# Edits to a nanobody against a bacterial DUF2141 domain-containing protein

Target sequence: MFAFAAWVGAAHGAQADSGLSSQINKEGGVIVKVTPRRLAPGAETWEFEVVFDTHTVALAGDPARFSVLVDAQGRTHSPLQWEGDPPGGHHRKGVLRFKPEPGRDGMIELRIEGVGGVPIRLFRWRLP

Starting nanobody (VHH) sequence: QVQLVESGGGLVQAGGSLRLSCAASGSIFSINARGWYRQAPGKQRELVAAITFLEVTFYADSVKGRFTISRDNAKNTVYLQMNSLKPGDTAVYYCNLIYYDMGRLHEYWGQGTQVTVSS

Backbone model:
């Protein structure tokens, strides 16, 4: 029985590390690095810095339309916007902004879909 | 429990079309991905098409431009529109539903529907 975990397993790039450090996923010829920048309930927005880097894949689309945040209760939140480099290059850096979610402990998860032909990448953090 | 029910398979002449449906019922986690796979006699099961929660699609090279995957989340149903069918598309087609919950992969499969393309 067999392994379709590979296309969903490509999404297993998320680190099991606690804390709010950067996490990196290297799949589909694209390196994706995500760094939480603002996750406090009092912040105007929650922000994740995202860097896409590749030698071989044209980086297309609007990350706000192919990313979703999953909160500790399993609810999904769409980005408010992507503020960063435009599509078409081999290096894109910017910020995904979300409406803040007050008062939580547990796991949050940023999911990025479809970059470099990889169906889903998972980036997970434990909130204090 | 999740159960998947496939329909729409059958016999069709080369060049024809079929539309497969796969309805999911039971306790369905909303953040899921859906896929269609096929297995011909003597071959390993292969991915034909997949669609993510955000509706990003993926296709095997052999079916690009001929097949279209889509989903209706209100009906918990995934579809595969198969156009310009070739004898090489003959196989048992299986749908699946997958999701992550608490870091664990959950995977469910239908029982399959036969598609036969005559020349």
């Amino acid at each position: 029985m067999f392994a379709f975990a590979a296309w969903v397993g490509a999404a297993h790039g998320a680190q099991a590390d606690s804390g709010l450090s950067s996490q990196i996923n290297k799949e589909g010829g694209v390196i994706v690095k995500v760094t939480p920048r603002r996750l406090a309930p009092g912040a105007e927005t929650w922000e994740f810095e995202v860097v896409f880097d590749t030698h071989t894949v044209a980086l297309a689309g609007d990350p706000a339309r192919f990313s979703v945040l999953v909160d500790a209760q399993g609810r999904t939140h769409s980005p408010l916007q992507w503020e960063g480099d435009p599509p078409g290059g081999h290096h894109r850096k910017g910020v995904l902004r979300f409406k803040p979610e007050p008062g939580r402990d547990g796991m949050i998860e940023l999911r990025i879909e479809g970059v470099g032909g990889v169906p889903i990448r998972l980036f997970r953090w434990r909130l204090p | 429990q999740v159960q998947l029910v496939e329909s729409g398979g059958g016999l069709v002449q080369a060049g024809g079309s079929l539309r497969l449906s796969c309805a999911a019922s039971g306790s369905i986690f909303s953040i899921n991905a859906r896929g269609w796979y096929r297995q011909a006699p003597g071959k390993q099961r292969e991915l034909v098409a997949a669609i993510t929660f955000l509706e990003v699609t993926f296709y095997a090279d052999s079916v690009k431009g001929r097949f279209t995957i889509s989903r209706d989340n209100a009906k918990n149903t995934v579809y595969l529109q198969m156009n310009s069918l070739k004898p090489g598309d003959t196989a048992v087609y299986y749908c699946n539903l997958i999701y992550y919950d608490m870091g664990r992969l959950h995977e469910y499969w239908g029982q399959g529907t036969q598609v036969t393309v005559s020349s």

The target is a bacterial DUF2141 domain-containing protein, possibly a single domain of it. The starting binder covers a surface made largely of strands. Its CDR1 residue Ile31 rests on target Val70 and Thr76. In CDR2, Thr52 and Leu54 hydrogen-bond to target Glu113, Phe53 lies against Thr76, and Phe58 meets target residues Gly117 to Pro119. In CDR3, Tyr100 touches target His12 and Leu122. Binder Ala33, Tyr37, Ala50, Ile98 and Trp109 gather around Phe4 and Trp7 near the target's N-terminus.

Residues are numbered sequentially along each chain, without an antibody numbering scheme. All structures and outcomes come from computation, and none has been measured. Each variant adds one edit to the running best and is compared with it.

## Tyr100 to Leu

Changing Tyr100 to Leu in CDR3 decreases predicted affinity. The tyrosine lies against target His12 and Leu122, whereas the leucine variant cannot be placed on the target with confidence. Leucine remains hydrophobic but is shorter and lacks both the flat ring and the hydroxyl, so it may cover this surface less well. The starting design remains the running best.

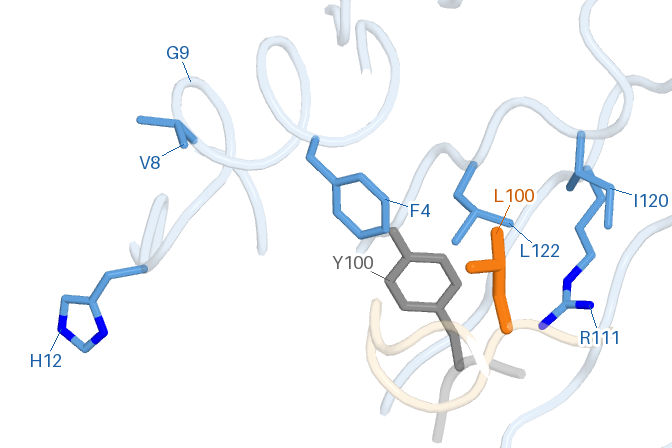
Binder Tyr100 to Leu near target His12, Arg111, Ile120 and Leu122, with the old side chain in gray, the new one in orange and target residues in blue. Dashes in these pictures mark polar contacts in a single prediction; the description keeps to bonds found in a majority of the models.

## Ile31 to Leu

The edit of Ile31 to Leu in CDR1 is favored by the calculation. Both residues pack against target Val70 and Thr76, but leucine also reaches target Arg111 and forms a backbone hydrogen bond with it. Leucine branches one carbon farther from the main chain than isoleucine, which may let the loop settle closer to the target strands.

The binder also shifts as a whole. Its Tyr100 gains contact with target Ile120, its Ala33 and Ile98 leave target Trp7, and its Phe58 leaves target Pro119. The gain may therefore reflect the new seating as well as the local fit. Leu31 is carried forward.

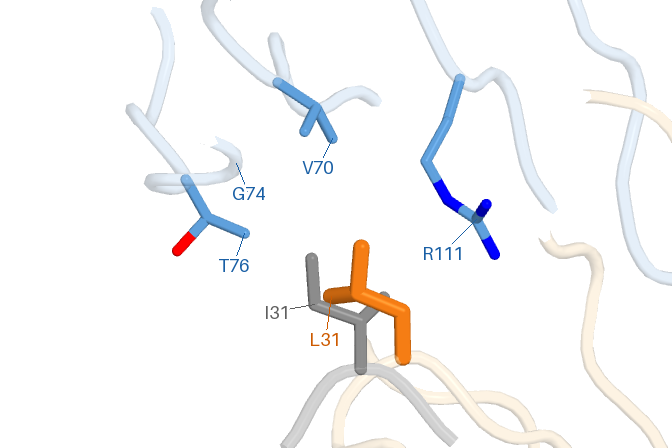
Binder Ile31 to Leu, with target Val70, Gly74, Thr76 and Arg111.

## Glu107 to Leu

Replacing Glu107 with Leu in CDR3 gives a poorer predicted binder. The glutamate only grazes target Val8, while the leucine packs against target Phe4. Binder Ala33 and Ile98 return to target Trp7, and binder Phe58 returns to target Pro119. These contacts were lost when Leu31 was introduced, so the edit may draw the binder back toward a less favorable arrangement. Added hydrophobic contact is not necessarily a benefit, and Glu107 is retained.

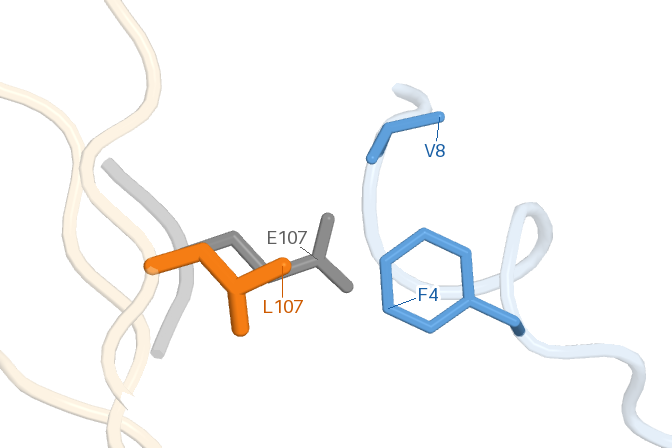
Binder Glu107 to Leu, with target Phe4 and Val8.

## Leu54 to Gly

Predicted affinity decreases sharply when Leu54 in CDR2 becomes Gly. The leucine nestles among target Phe66, Ser67, Val68 and Glu113, and makes a backbone hydrogen bond with Glu113. With glycine, no reliable pose emerges. Removing the side chain probably leaves this largely nonpolar patch uncovered and loosens the loop that presents the hydrogen bond. Leu54 stays.

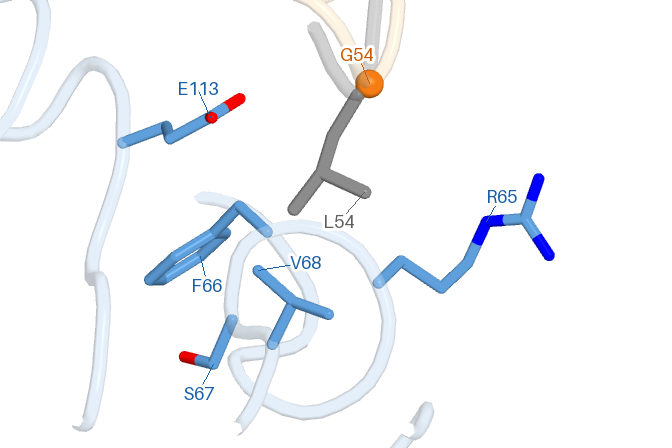
Binder Leu54 to Gly, with the variant laid onto the earlier design's pose beside target Phe66, Ser67, Val68 and Glu113.

## Leu54 to Tyr

The edit of Leu54 to Tyr is strongly disfavored by the calculation. The leucine's close fit against target Phe66, Val68 and Glu113 gives way to an uncertain placement of the binder. Tyrosine is longer, more rigid and polar at its tip, and may not fit the same space. Taken with the glycine result, this suggests a site suited to a medium-sized aliphatic side chain. The running best is unchanged.

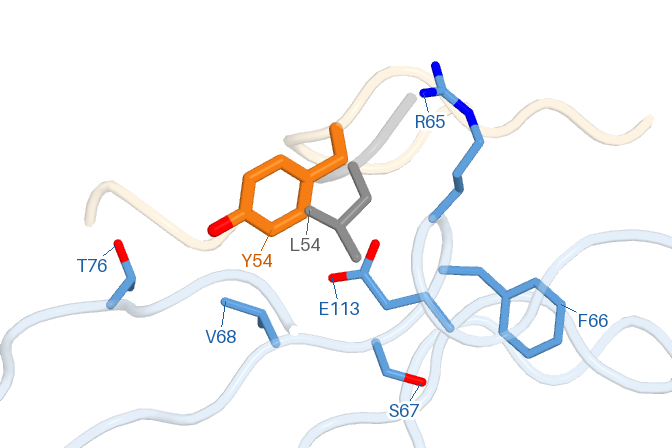
Binder Leu54 to Tyr, with the variant laid onto the earlier design's pose beside target Phe66, Val68, Thr76 and Glu113.

## Thr52 to Trp

Changing Thr52 to Trp in CDR2 yields a much poorer predicted binder. Threonine hydrogen-bonds to target Glu113 and packs against both Glu113 and Pro119, whereas the tryptophan variant has no dependable pose. A small side chain bearing a hydroxyl is a natural partner for a nearby carboxylate. The bulky indole probably cannot reproduce that geometry and may crowd the target surface. Thr52 is kept.

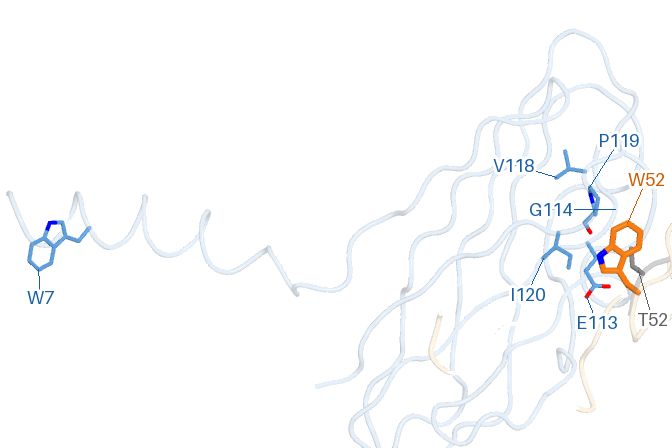
Binder Thr52 to Trp, with target Glu113, Gly114, Pro119 and Ile120.

## Leu105 to Glu

The edit of Leu105 to Glu in CDR3 greatly decreases predicted affinity. Leucine merely brushes target Gly9, yet the glutamate variant cannot be confidently positioned. So light a contact does not explain the size of the loss. A charge may be unwelcome beside this nonpolar stretch of the target, or leucine may help to shape CDR3. The edit is discarded.

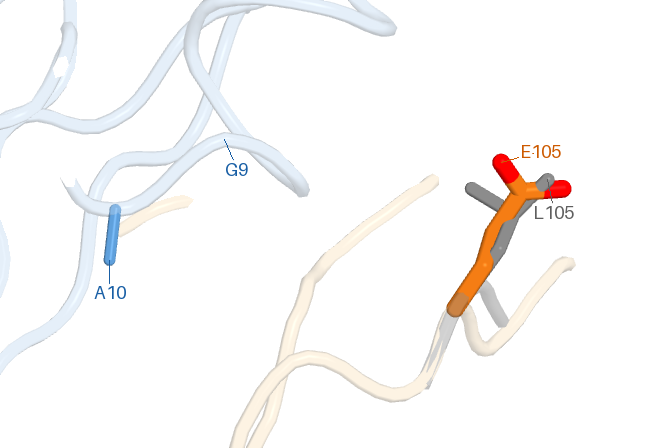
Binder Leu105 to Glu, with target Gly9 and Ala10.

## Leu105 to Phe

With Leu105 changed to Phe, the variant is a poorer predicted binder. In place of the leucine's faint contact with target Gly9, the ring packs against target Val8. The pose shifts, and binder Tyr100 gains a backbone hydrogen bond with target Arg111. These added contacts do not account for the decline. The penalty is smaller than with glutamate, consistent with a position that prefers a nonpolar residue but accommodates extra bulk poorly. Leu105 remains.

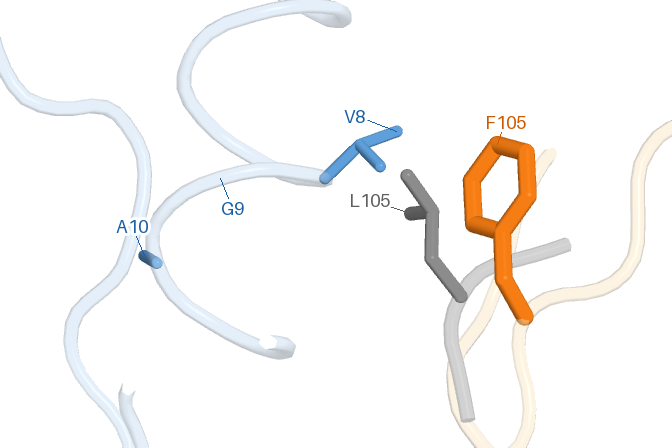
Binder Leu105 to Phe, with target Val8, Gly9 and Ala10.

## Phe58 to Asn

Changing Phe58 to Asn in CDR2 greatly increases predicted affinity. In the running best, the phenylalanine lies against target Trp7. Asparagine instead hydrogen-bonds to the backbone of target Gly114 and packs against Gly117. The binder shifts, and its Ala50 also loses contact with target Trp7.

Glycines leave a loop's backbone accessible, which suits a short amide able to donate and accept hydrogen bonds. Removing the ring may also free the binder to sit better on the strands, and this variant cannot separate the two effects. Asn58 joins Leu31 in the running best.

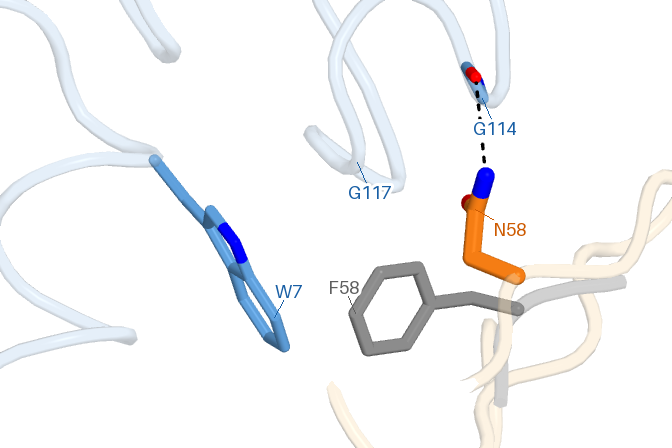
Binder Phe58 to Asn, with target Trp7, Gly114 and Gly117.

## Ile98 to Tyr

The calculation strongly disfavors Ile98 to Tyr in CDR3. In the current pose, the isoleucine packs against target Pro119 and Ile120, a good match between compact hydrocarbon groups. The tyrosine variant has no trustworthy pose. Its long, rigid ring may be too large or wrongly shaped for the space. Ile98 is retained.

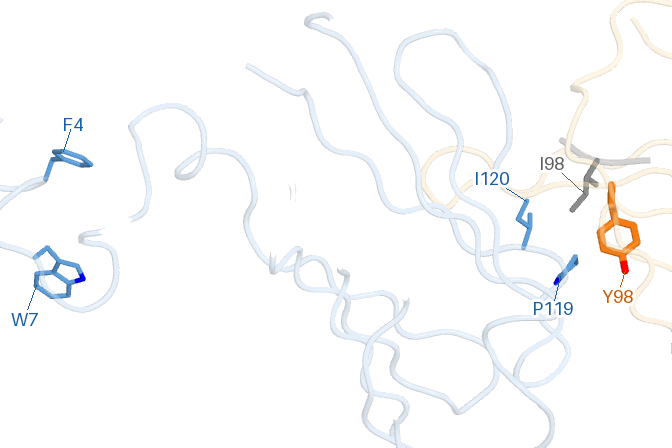
Binder Ile98 to Tyr, with target Phe4, Trp7, Pro119 and Ile120.

## Tyr100 to Trp

Replacing Tyr100 with Trp causes a large decrease in predicted affinity. The tyrosine now rests on target Ile120 and Leu122, and with tryptophan the binder's placement becomes uncertain. Aromatic character alone seems insufficient. Leucine was also disfavored here, although in an earlier pose, so the position may depend on the particular size and shape of tyrosine, or on its hydroxyl. Tyr100 stays.

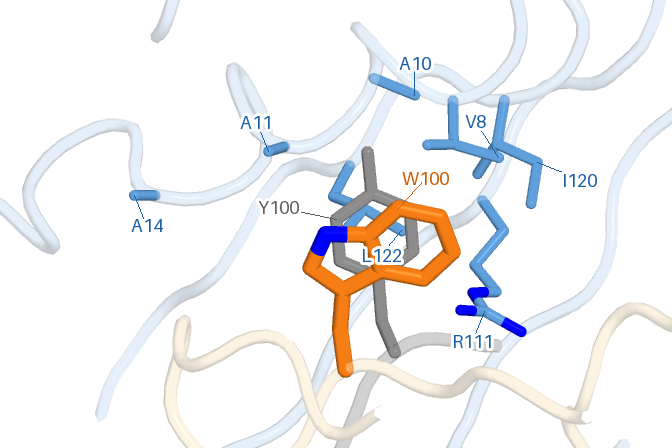
Binder Tyr100 to Trp, with target Val8, Arg111, Ile120 and Leu122.

## Phe29 to Ser

The edit of Phe29 to Ser in CDR1 produces a better predicted binder. Neither residue makes lasting contact with the target. Nearby, binder Leu31 stops packing against target Arg111 but keeps its backbone hydrogen bond. The contacts do not explain the improvement, which might arise indirectly from the conformation of CDR1. Ser29 is carried forward with Leu31 and Asn58.

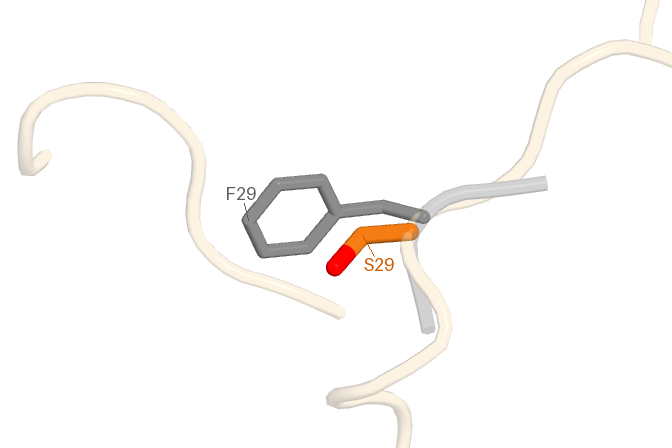
Binder Phe29 to Ser, with no target residue close enough to be drawn.

## Gly103 to Lys

Changing Gly103 to Lys in CDR3 leaves predicted affinity essentially unchanged. The glycine skims target Glu109, Leu122 and Arg124, whereas the lysine finds no consistent partner, even with an acidic residue in the vicinity. Elsewhere, binder Leu31 packs against target Arg111 again and binder Asp101 gains a backbone hydrogen bond with target Arg124, while binder Asn58 loses its bond to target Gly114. These changes may offset one another. The running best keeps Gly103.

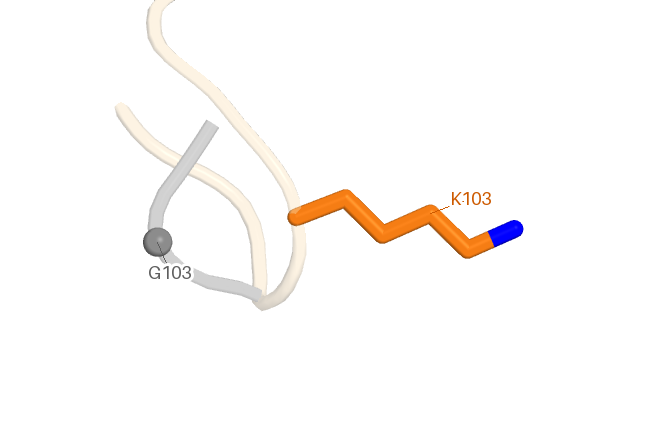
Binder Gly103 to Lys, with the old binder laid onto the new pose and no target residue close enough to be drawn.

## Ile98 to Phe

With Ile98 changed to Phe, the variant is a far poorer predicted binder. The ring contacts target Pro119 and Ile120, just as isoleucine does. Binder Leu31 regains packing against target Arg111, binder Tyr100 forms a backbone hydrogen bond with it, and binder Asn58 loses its bond to target Gly114.

That bond also disappears in the Lys103 variant without a net penalty, so its loss alone is unlikely to explain the result. Because phenylalanine and tyrosine both fare badly, the likelier problem is the ring itself rather than the tyrosine hydroxyl. Ile98 is kept.

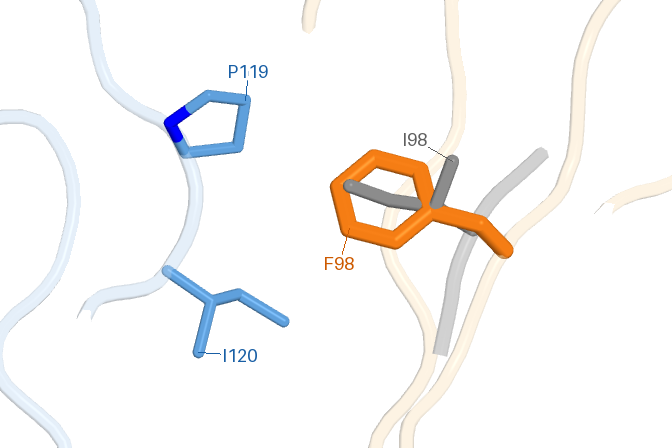
Binder Ile98 to Phe, with target Pro119 and Ile120.

## Ala33 to Met

The edit of Ala33 to Met in CDR1 is strongly disfavored by the calculation. Both residues touch target Ile120, but the pose shifts with methionine. Binder Leu31 exchanges its backbone hydrogen bond with target Arg111 for a packing contact, and binder Tyr100 gains a backbone bond with that arginine. Binder Val56 loses contact with target Phe66 and Glu113. Since a methyl group already reaches Ile120, the longer side chain may act as a wedge that unseats CDR1 and CDR2. Ala33 remains.

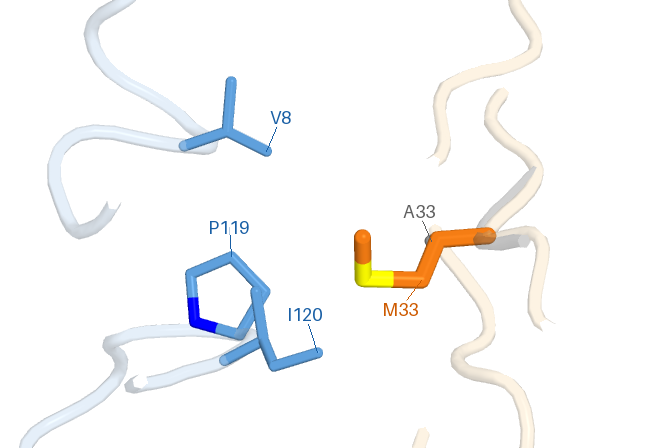
Binder Ala33 to Met, with the old binder laid onto the new pose beside target Val8, Pro119 and Ile120.

## The final design

The best design overall combines Ile31 to Leu, Phe58 to Asn and Phe29 to Ser. It is a far better predicted binder than the starting nanobody, and its interface is modelled with confidence.

Final nanobody sequence: QVQLVESGGGLVQAGGSLRLSCAASGSISSLNARGWYRQAPGKQRELVAAITFLEVTNYADSVKGRFTISRDNAKNTVYLQMNSLKPGDTAVYYCNLIYYDMGRLHEYWGQGTQVTVSS

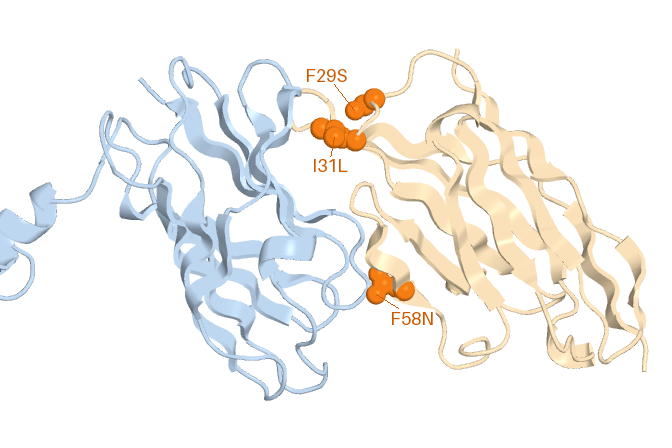
The final complex, with the target in pale blue, the binder in pale orange and the side chains that differ from the start as orange spheres.

## What the predictions favor against this target

The predictions favor a close fit to the target's strands and the loop containing Gly114 and Gly117. CDR2 supplies much of it. Binder position 54 calls for a medium-sized aliphatic residue such as leucine against target Phe66 and Val68. Position 52 suits a small hydrogen-bonding residue such as threonine beside target Glu113, and position 58 a short amide facing the glycine-containing loop. Binder Phe53 and Val56 add packing, although neither is varied here.

In CDR1, leucine is preferred at position 31 against target Val70 and Thr76, with a backbone hydrogen bond to Arg111. The target's hydrophobic stretch of Pro119, Ile120 and Leu122 is best met, among the residues tried, by binder Ala33, Ile98 and Tyr100. Serine at binder position 29 is favored without touching the target.

The calculation disfavors larger side chains at binder positions 33, 52, 54, 98 and 100, and smaller ones at 54 and 100. It also disfavors glutamate or phenylalanine at 105 and leucine at 107. Extra hydrophobic contact with the target's N-terminal Phe4, Trp7 and Val8 brings no predicted benefit in these variants, and the final design does without it.